Designing a minibinder for a pyridoxamine 5'-phosphate oxidase family protein

The target is a pyridoxamine 5'-phosphate oxidase family protein from Hyphomicrobium sp., or possibly one domain of it.

Target sequence: MEEALRAKILDLLSSQHLMTLATIRPDGYPQATTVNYINDGLTVYFATDAASQKVANITLNNKVSIAITSQTEDFYRLSGLSMSGVARRILEKHIADEIVLRLFSTLPQSKRYVPHDPERLAVYLITPVAMALVDYASGFGKRCLVEL

Starting binder, 82 residues: GDDFFDFFDFDDDDDEDYLEFLIYLLRKAIDMLKKAMEKGPKNKDKVKRYKKMVKNFAKDLHEEFGIDDDELEELRKFLENQ

The predicted pose of the binder on its target:
């Protein structure tokens, strides 16, 4: 991956807090939900209720997609990221607990993600396999594609 | 659950649930801080991070629920002995 492109992707990832997560239902339809995330490099982490449909979907098919956009109405600053990845549940309790603390210490609207039972949170990492960046500062509608 | 259309991973605006969750987060941050301090100076960056988290969750408890410094200290002592 080109260094400048990597830097743009990382800047977008680290500056946002919400993503659209797409998972595949058992009946084949996608489910799209808004979830909070954090990143560590290109790796994305999120937490959700273990009883949620997302968890059931990922258990049957761990191929996921995410979409992240910059939060601006200035079209010269608009950027968006689409990422295909593989989701893996983090079972190591101390690692999962640290991710939960990080997720909820960085949220500007923490009440949106208050779990009924925090001990039932399922924590995931997403490893990217392909990405597409649209960055209107570099040209309207220009897409930069990456296979990993 | 059997939620076919789960558009958001969110909860109700319930003050009791939010209070309980803030206390849960504070307890976890205190536990992580204790463990990081026991491992010595090579965990210095983790210690700084967890101290900041403890401070921020305690501030949220004060701002959202009016818990004062004496109550926070009693809460911290209670959580440390769990």

The site centers on the target's helical stretch from Lys93 to Ser105 and continues through Lys111 to Pro118, with a second patch around Thr34 and Lys54. The binder meets it with two helices and an N-terminal loop. All structures and outcomes here come from a structure prediction model, so real binding may differ. Each round mutates the parent sequence, meaning the best binder so far.

1. Problem: In the binder's loop, Asp6 touches target Thr33 and forms a salt bridge with Lys54, while Phe10 rests on target Arg112. What does Asp6Glu + Phe10Leu do? Solution: Predicted binding is about the same, and the parent sequence stays. Glu6 trades its contacts for a hydrogen bond to target Thr48, and Leu10 still meets Arg112, suggesting that the ring is dispensable.

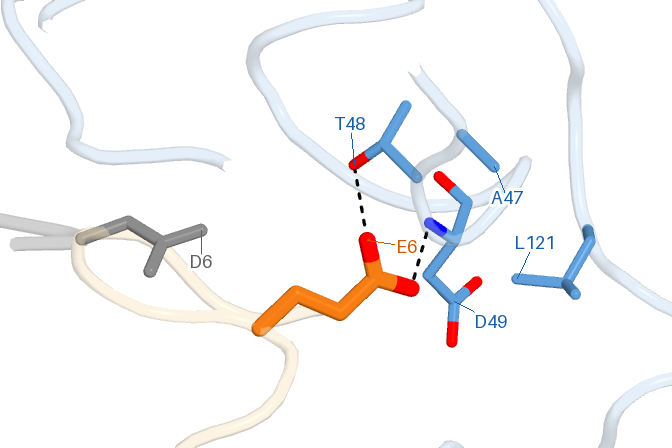
Asp6Glu near target Thr48 and Asp49, with the old binder overlaid on the new pose, the old side chain gray, the new one orange and target residues blue. These views use one predicted model apiece and draw its polar contacts as dashes; the text counts only contacts that most of the models share.

2. Problem: Asp17, in the binder's first helix, grazes target Val114 and His116. Does Asp17Glu change anything? Solution: The mutant is predicted to bind much as before and is dropped. The pose shifts and Glu17 only brushes Val114, so this position probably contributes little.

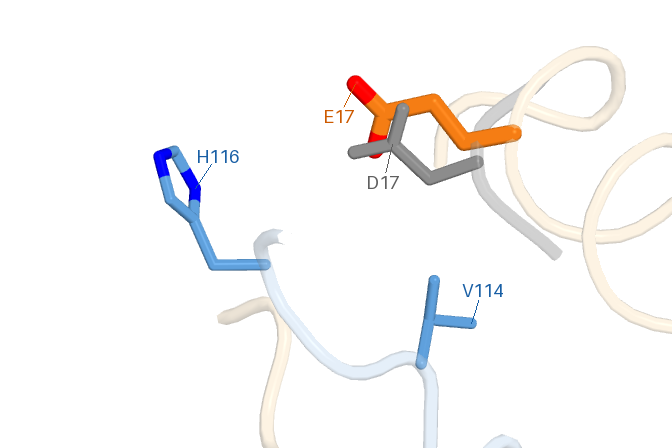
Asp17Glu beside target Val114 and His116.

3. Problem: Binder Gly1 has no stable contact, whereas Met32, in the first helix, lies against target His94, Asp97, Glu98 and Leu101. How does Gly1Leu + Met32Ile fare? Solution: The prediction is essentially unchanged, so neither is kept. Leu1 stays free and Ile32 hardly reaches the target. In the shifted pose, new polar contacts, including a salt bridge from binder Lys46 to target Glu98, may offset the losses.

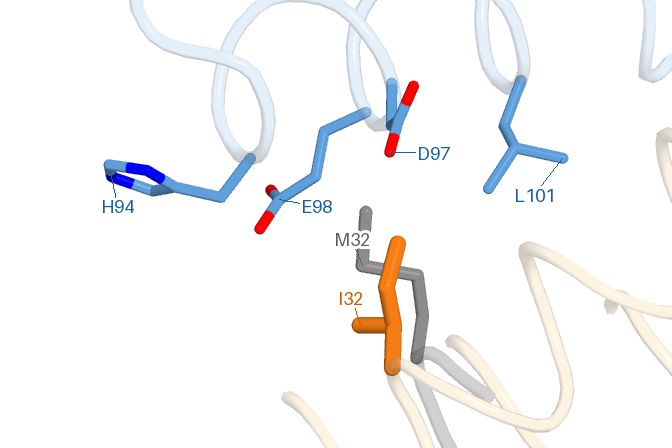
Met32Ile with target His94, Asp97, Glu98 and Leu101.

4. Problem: Met53, in the binder's second helix, sits against target Leu101, Arg102 and Ser105. What follows from Met53Tyr? Solution: This design is predicted to bind better and becomes the parent sequence. Tyr53 keeps the same partners, and its broad ring may cover them more fully. The pose also adjusts, bringing binder Tyr50 against target Glu98 and letting binder Asn56 hydrogen-bond to target Ser105.

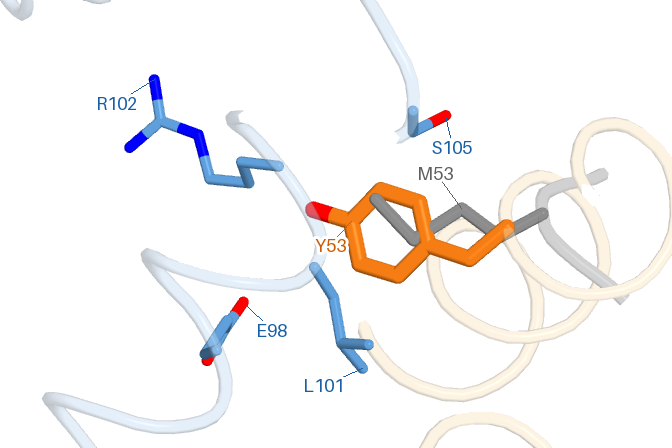
Met53Tyr among target Glu98, Leu101, Arg102 and Ser105.

5. Problem: Phe7 in the binder's loop skims target Tyr113, and Leu25 in the first helix contacts target Phe104. What is the effect of Phe7Ala + Leu25Phe? Solution: The pair is predicted to bind worse and is discarded. Ala7 makes a backbone hydrogen bond with target Thr34, and Phe25 reaches target Val100, Phe104 and Pro118, but binder Asn56 loses its hydrogen bond to Ser105. Crowding at position 25 or the missing ring at 7 could be responsible.

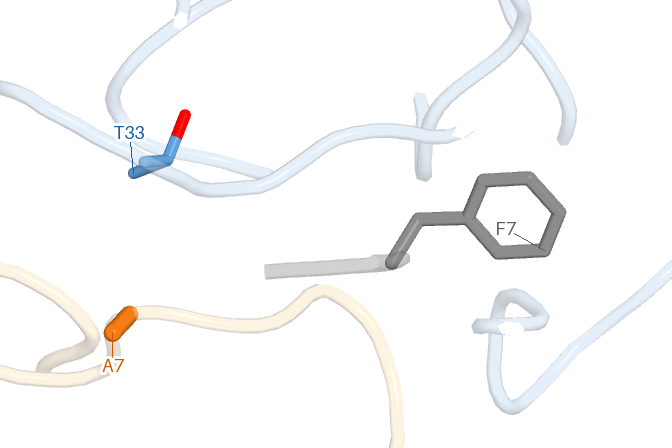
Phe7Ala near target Thr33, with the old binder overlaid on the new pose.

6. Problem: Binder Ala29, in the first helix, lightly touches target Leu101, and Glu64, in the second, lightly touches target Lys111. What happens with Ala29Leu + Glu64Asp? Solution: The result is predicted to bind far worse, and the parent sequence stands. Leu29 presses on Leu101, Asp64 loses contact, the pose moves and the Asn56 hydrogen bond to target Ser105 disappears. Leucine may wedge the helices away from the target, though neither mutation is tested alone.

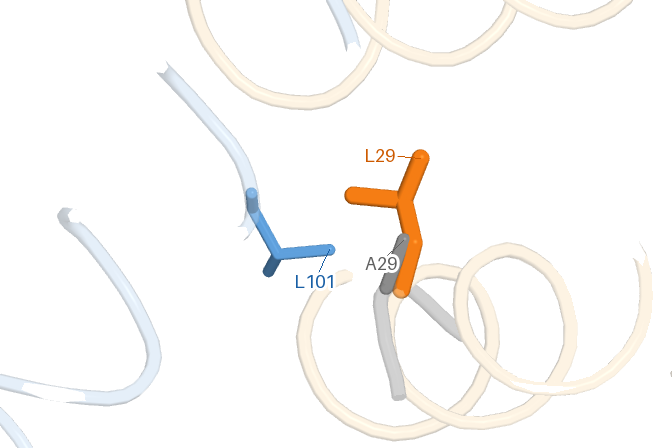
Ala29Leu facing target Leu101.

7. Problem: In the binder's loop, Asp6 pairs with target Lys54 and Asp12 has no lasting partner. Does Asp6Phe + Asp12Gly matter? Solution: Predicted binding holds level, and neither is retained. The pose shifts, with Phe6 off the target and Gly12 just grazing target Arg112. The Lys54 salt bridge seems expendable.

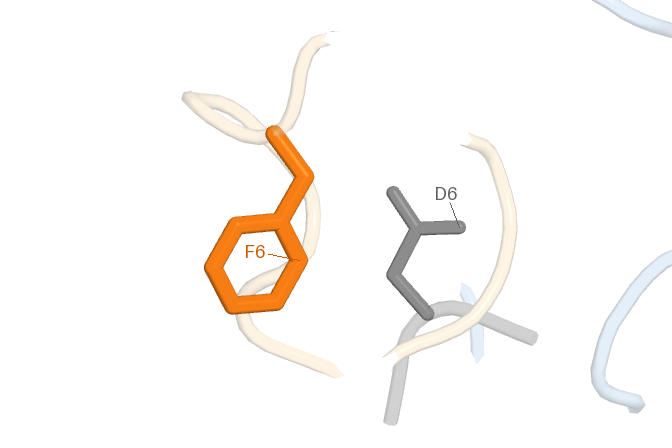
Asp6Phe, with the old binder overlaid on the new pose and no target residue close enough to draw.

8. Problem: Binder Glu64 sits at the fringe of target Lys111. What does Glu64Tyr bring? Solution: It is predicted to bind about as well and is left behind. Tyr64 lies against target Gln109 and hydrogen-bonds to its backbone, but such exposed contacts may gain little over contacts with water.

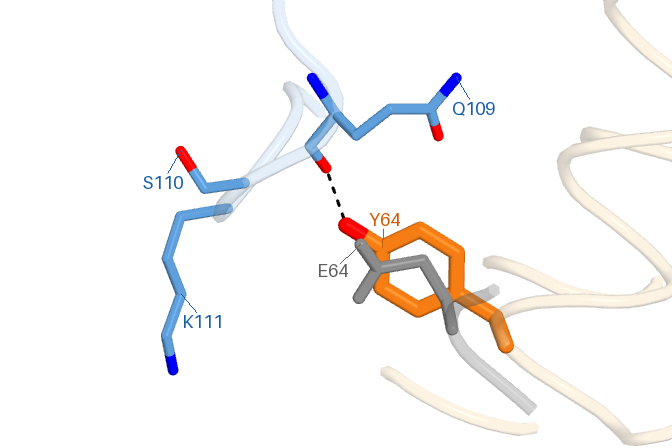
Glu64Tyr near target Gln109, Ser110 and Lys111.

9. Problem: Tyr18, in the binder's first helix, hydrogen-bonds to target Ser110 and lies against it and Val114. How does Tyr18Lys compare? Solution: There is no clear change in predicted binding, so Tyr18 stays. Lys18 keeps only Val114, while the shifted pose gives binder Asp60 a salt bridge with target Lys111, perhaps as compensation.

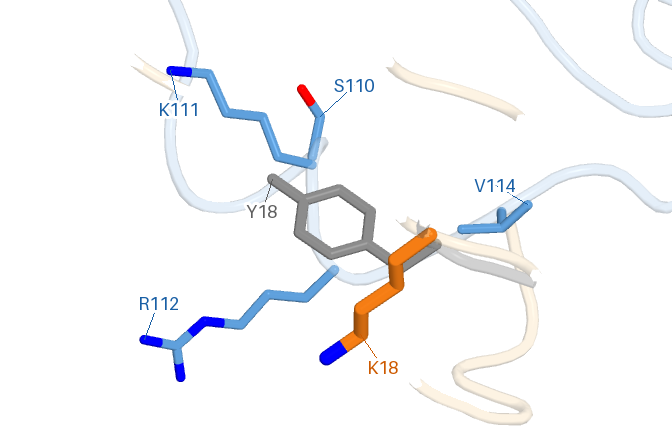
Tyr18Lys with target Ser110, Lys111, Arg112 and Val114.

10. Problem: Binder Tyr18 still contacts target Ser110 and Val114, and Asp60, in the second helix, just reaches target Phe104. What comes of Tyr18Glu + Asp60Gln? Solution: Together they are predicted to bind far better, giving a new parent sequence. The pose shifts, and both Glu18 and binder Phe21 settle against target Lys111 and His116. Gln60 touches target Pro108 and hydrogen-bonds to Lys111 and the Phe104 backbone. An acid plausibly suits this basic patch, and glutamine can donate a hydrogen bond that aspartate cannot, but the credit cannot be divided.

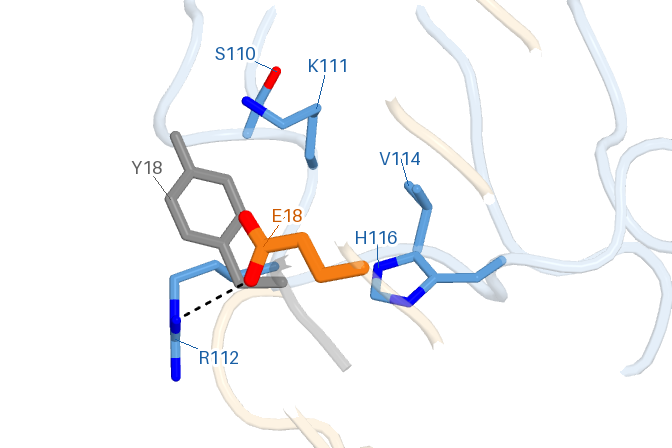
Tyr18Glu with target Ser110, Lys111, Val114 and His116.

11. Problem: In the binder's first helix, Phe21 nestles among target Phe104, Lys111, His116, Pro118 and Leu121, while Lys28 lies on target Leu101 and forms a salt bridge with Asp97. What does Phe21Leu + Lys28Gly do? Solution: The mutant is predicted to bind worse and is set aside. Leu21 keeps only Lys111 and His116, and Gly28 scarcely touches Leu101. Lost hydrophobic packing, the lost salt bridge and glycine's tendency to loosen helices could all contribute.

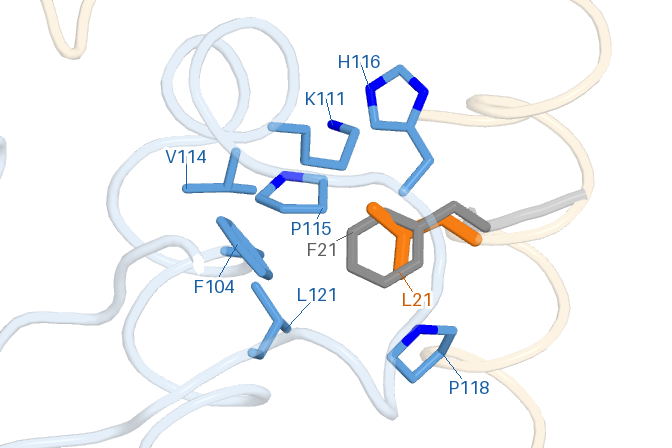
Phe21Leu among target Phe104, Lys111, His116, Pro118 and Leu121.

12. Problem: Asp2, near the binder's N-terminus, brushes target Gln31 and Gln53. Does Asp2Ser make a difference? Solution: Predicted binding barely moves, and Asp2 remains. Ser2 finds no regular partner, as expected for a loosely held chain end.

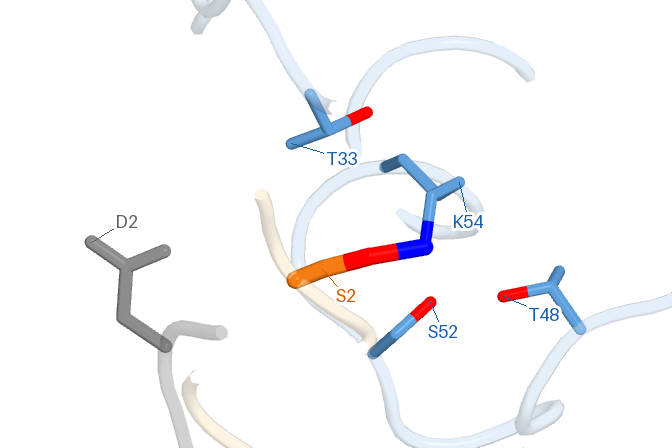
Asp2Ser near target Thr33, Ser52 and Lys54, with the old binder overlaid on the new pose.

13. Problem: Binder Asp6 pairs with target Lys54, and Glu18 rests on target Lys111 and His116. How does Asp6Phe + Glu18Arg turn out? Solution: It is predicted to bind worse, leaving the parent sequence in place. Phe6 only skims the target. Arg18 moves to target Val114 and the Tyr113 backbone, and in the shifted pose binder Phe21 leaves Lys111 and His116. Since Asp6Phe appears tolerated in round 7, Arg18 is the likelier cause, perhaps undoing the fit gained in round 10. Charge alone is an uncertain explanation, as Lys18 matches Tyr18 in round 9.

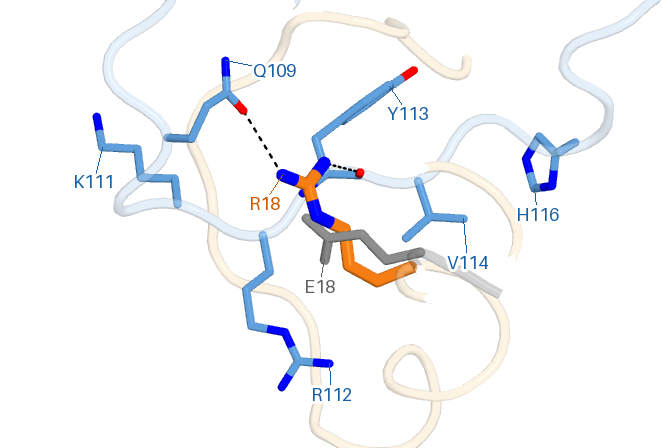
Glu18Arg with target Lys111, Tyr113, Val114 and His116.

14. Problem: In the binder's loop, Asp2 faintly contacts target Gln31 and Gln53, and Phe8 has no consistent contact. What about Asp2Arg + Phe8Tyr? Solution: The design is predicted to bind similarly and goes no further. Neither new side chain engages the target, which probably explains the indifference.

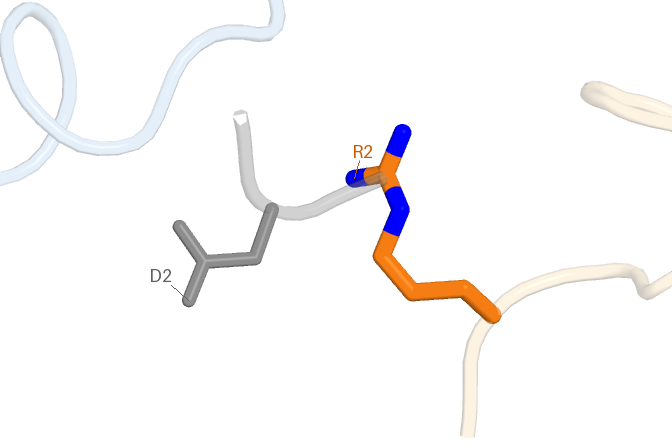
Asp2Arg, with the old binder overlaid on the new pose and no target residue close enough to draw.

15. Problem: Binder Asp2 grazes target Gln31 and Gln53, while Lys28 pairs with target Asp97 and lies on Leu101, near the like-charged Lys93. What does Asp2Glu + Lys28Arg change? Solution: Predicted binding is comparable, so the parent sequence is kept. Glu2 is unengaged, and Arg28 preserves the salt bridge and the Leu101 contact, suggesting that either long basic side chain serves.

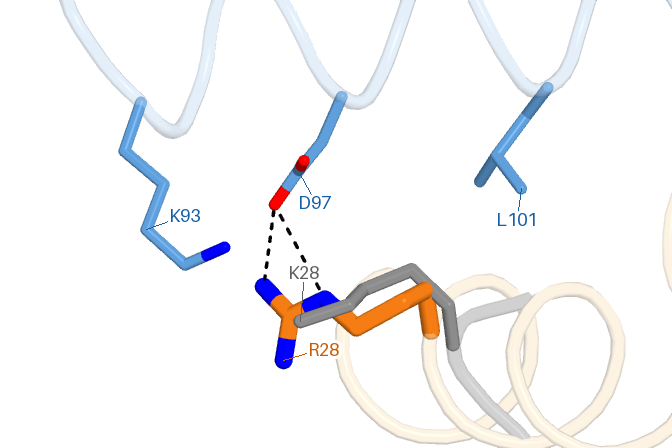
Lys28Arg with target Lys93, Asp97 and Leu101.

16. Problem: Binder Lys28 is attracted to target Asp97, touches Leu101 and sits close to the positive Lys93. What is the result of Lys28Val? Solution: Valine is predicted to bind far worse and is not adopted. It still touches Asp97 and Leu101, but the salt bridge is gone, and binder Leu25 loses target Leu101 and Phe104. With the glycine and arginine results, this suggests that pairing with Asp97 outweighs any repulsion from Lys93.

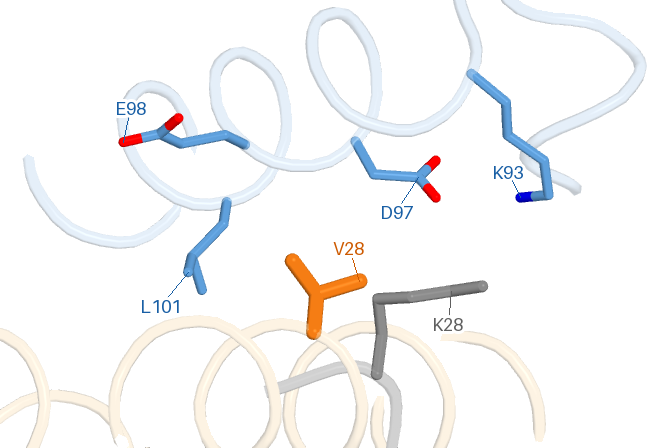
Lys28Val with target Lys93, Asp97, Glu98 and Leu101.

The best design is the round 10 sequence, carrying Tyr18Glu + Met53Tyr + Asp60Gln. It is predicted to bind far better than the start, with a confidently modelled interface.

Final binder: GDDFFDFFDFDDDDDEDELEFLIYLLRKAIDMLKKAMEKGPKNKDKVKRYKKYVKNFAKQLHEEFGIDDDELEELRKFLENQ

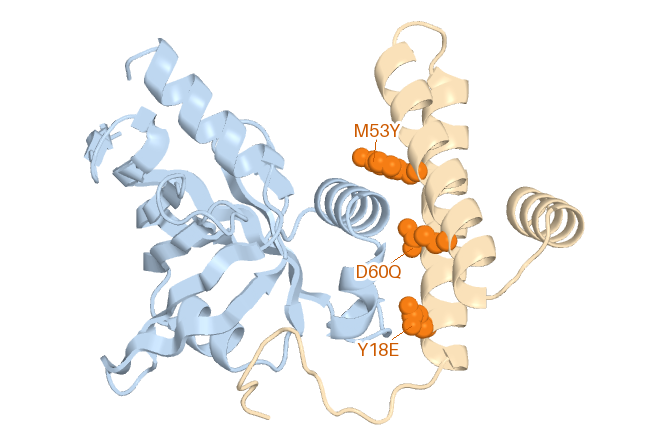
The final complex, with the target pale blue, the binder pale orange and the side chains that differ from the start as orange spheres.

For this target, the predictions favor a hydrophobic core of binder Phe21, Leu25, Tyr53 and Phe57 over target Leu101 and Phe104, with tyrosine preferred to methionine at 53. Around that core, they favor lysine or arginine at binder position 28 for target Asp97, and Glu18 together with Gln60 around target Lys111. Binder Asn56 hydrogen-bonds to target Ser105, a link missing from several designs predicted to bind worse.

The clearest thing to avoid is losing the long basic side chain at 28. Bulk at 25 or 29, a smaller residue at 7 or 21, arginine at 18 and aspartate at 64 are also suspect, although each is tested only alongside another mutation. The other changes in the binder's N-terminal loop offer no predicted gain.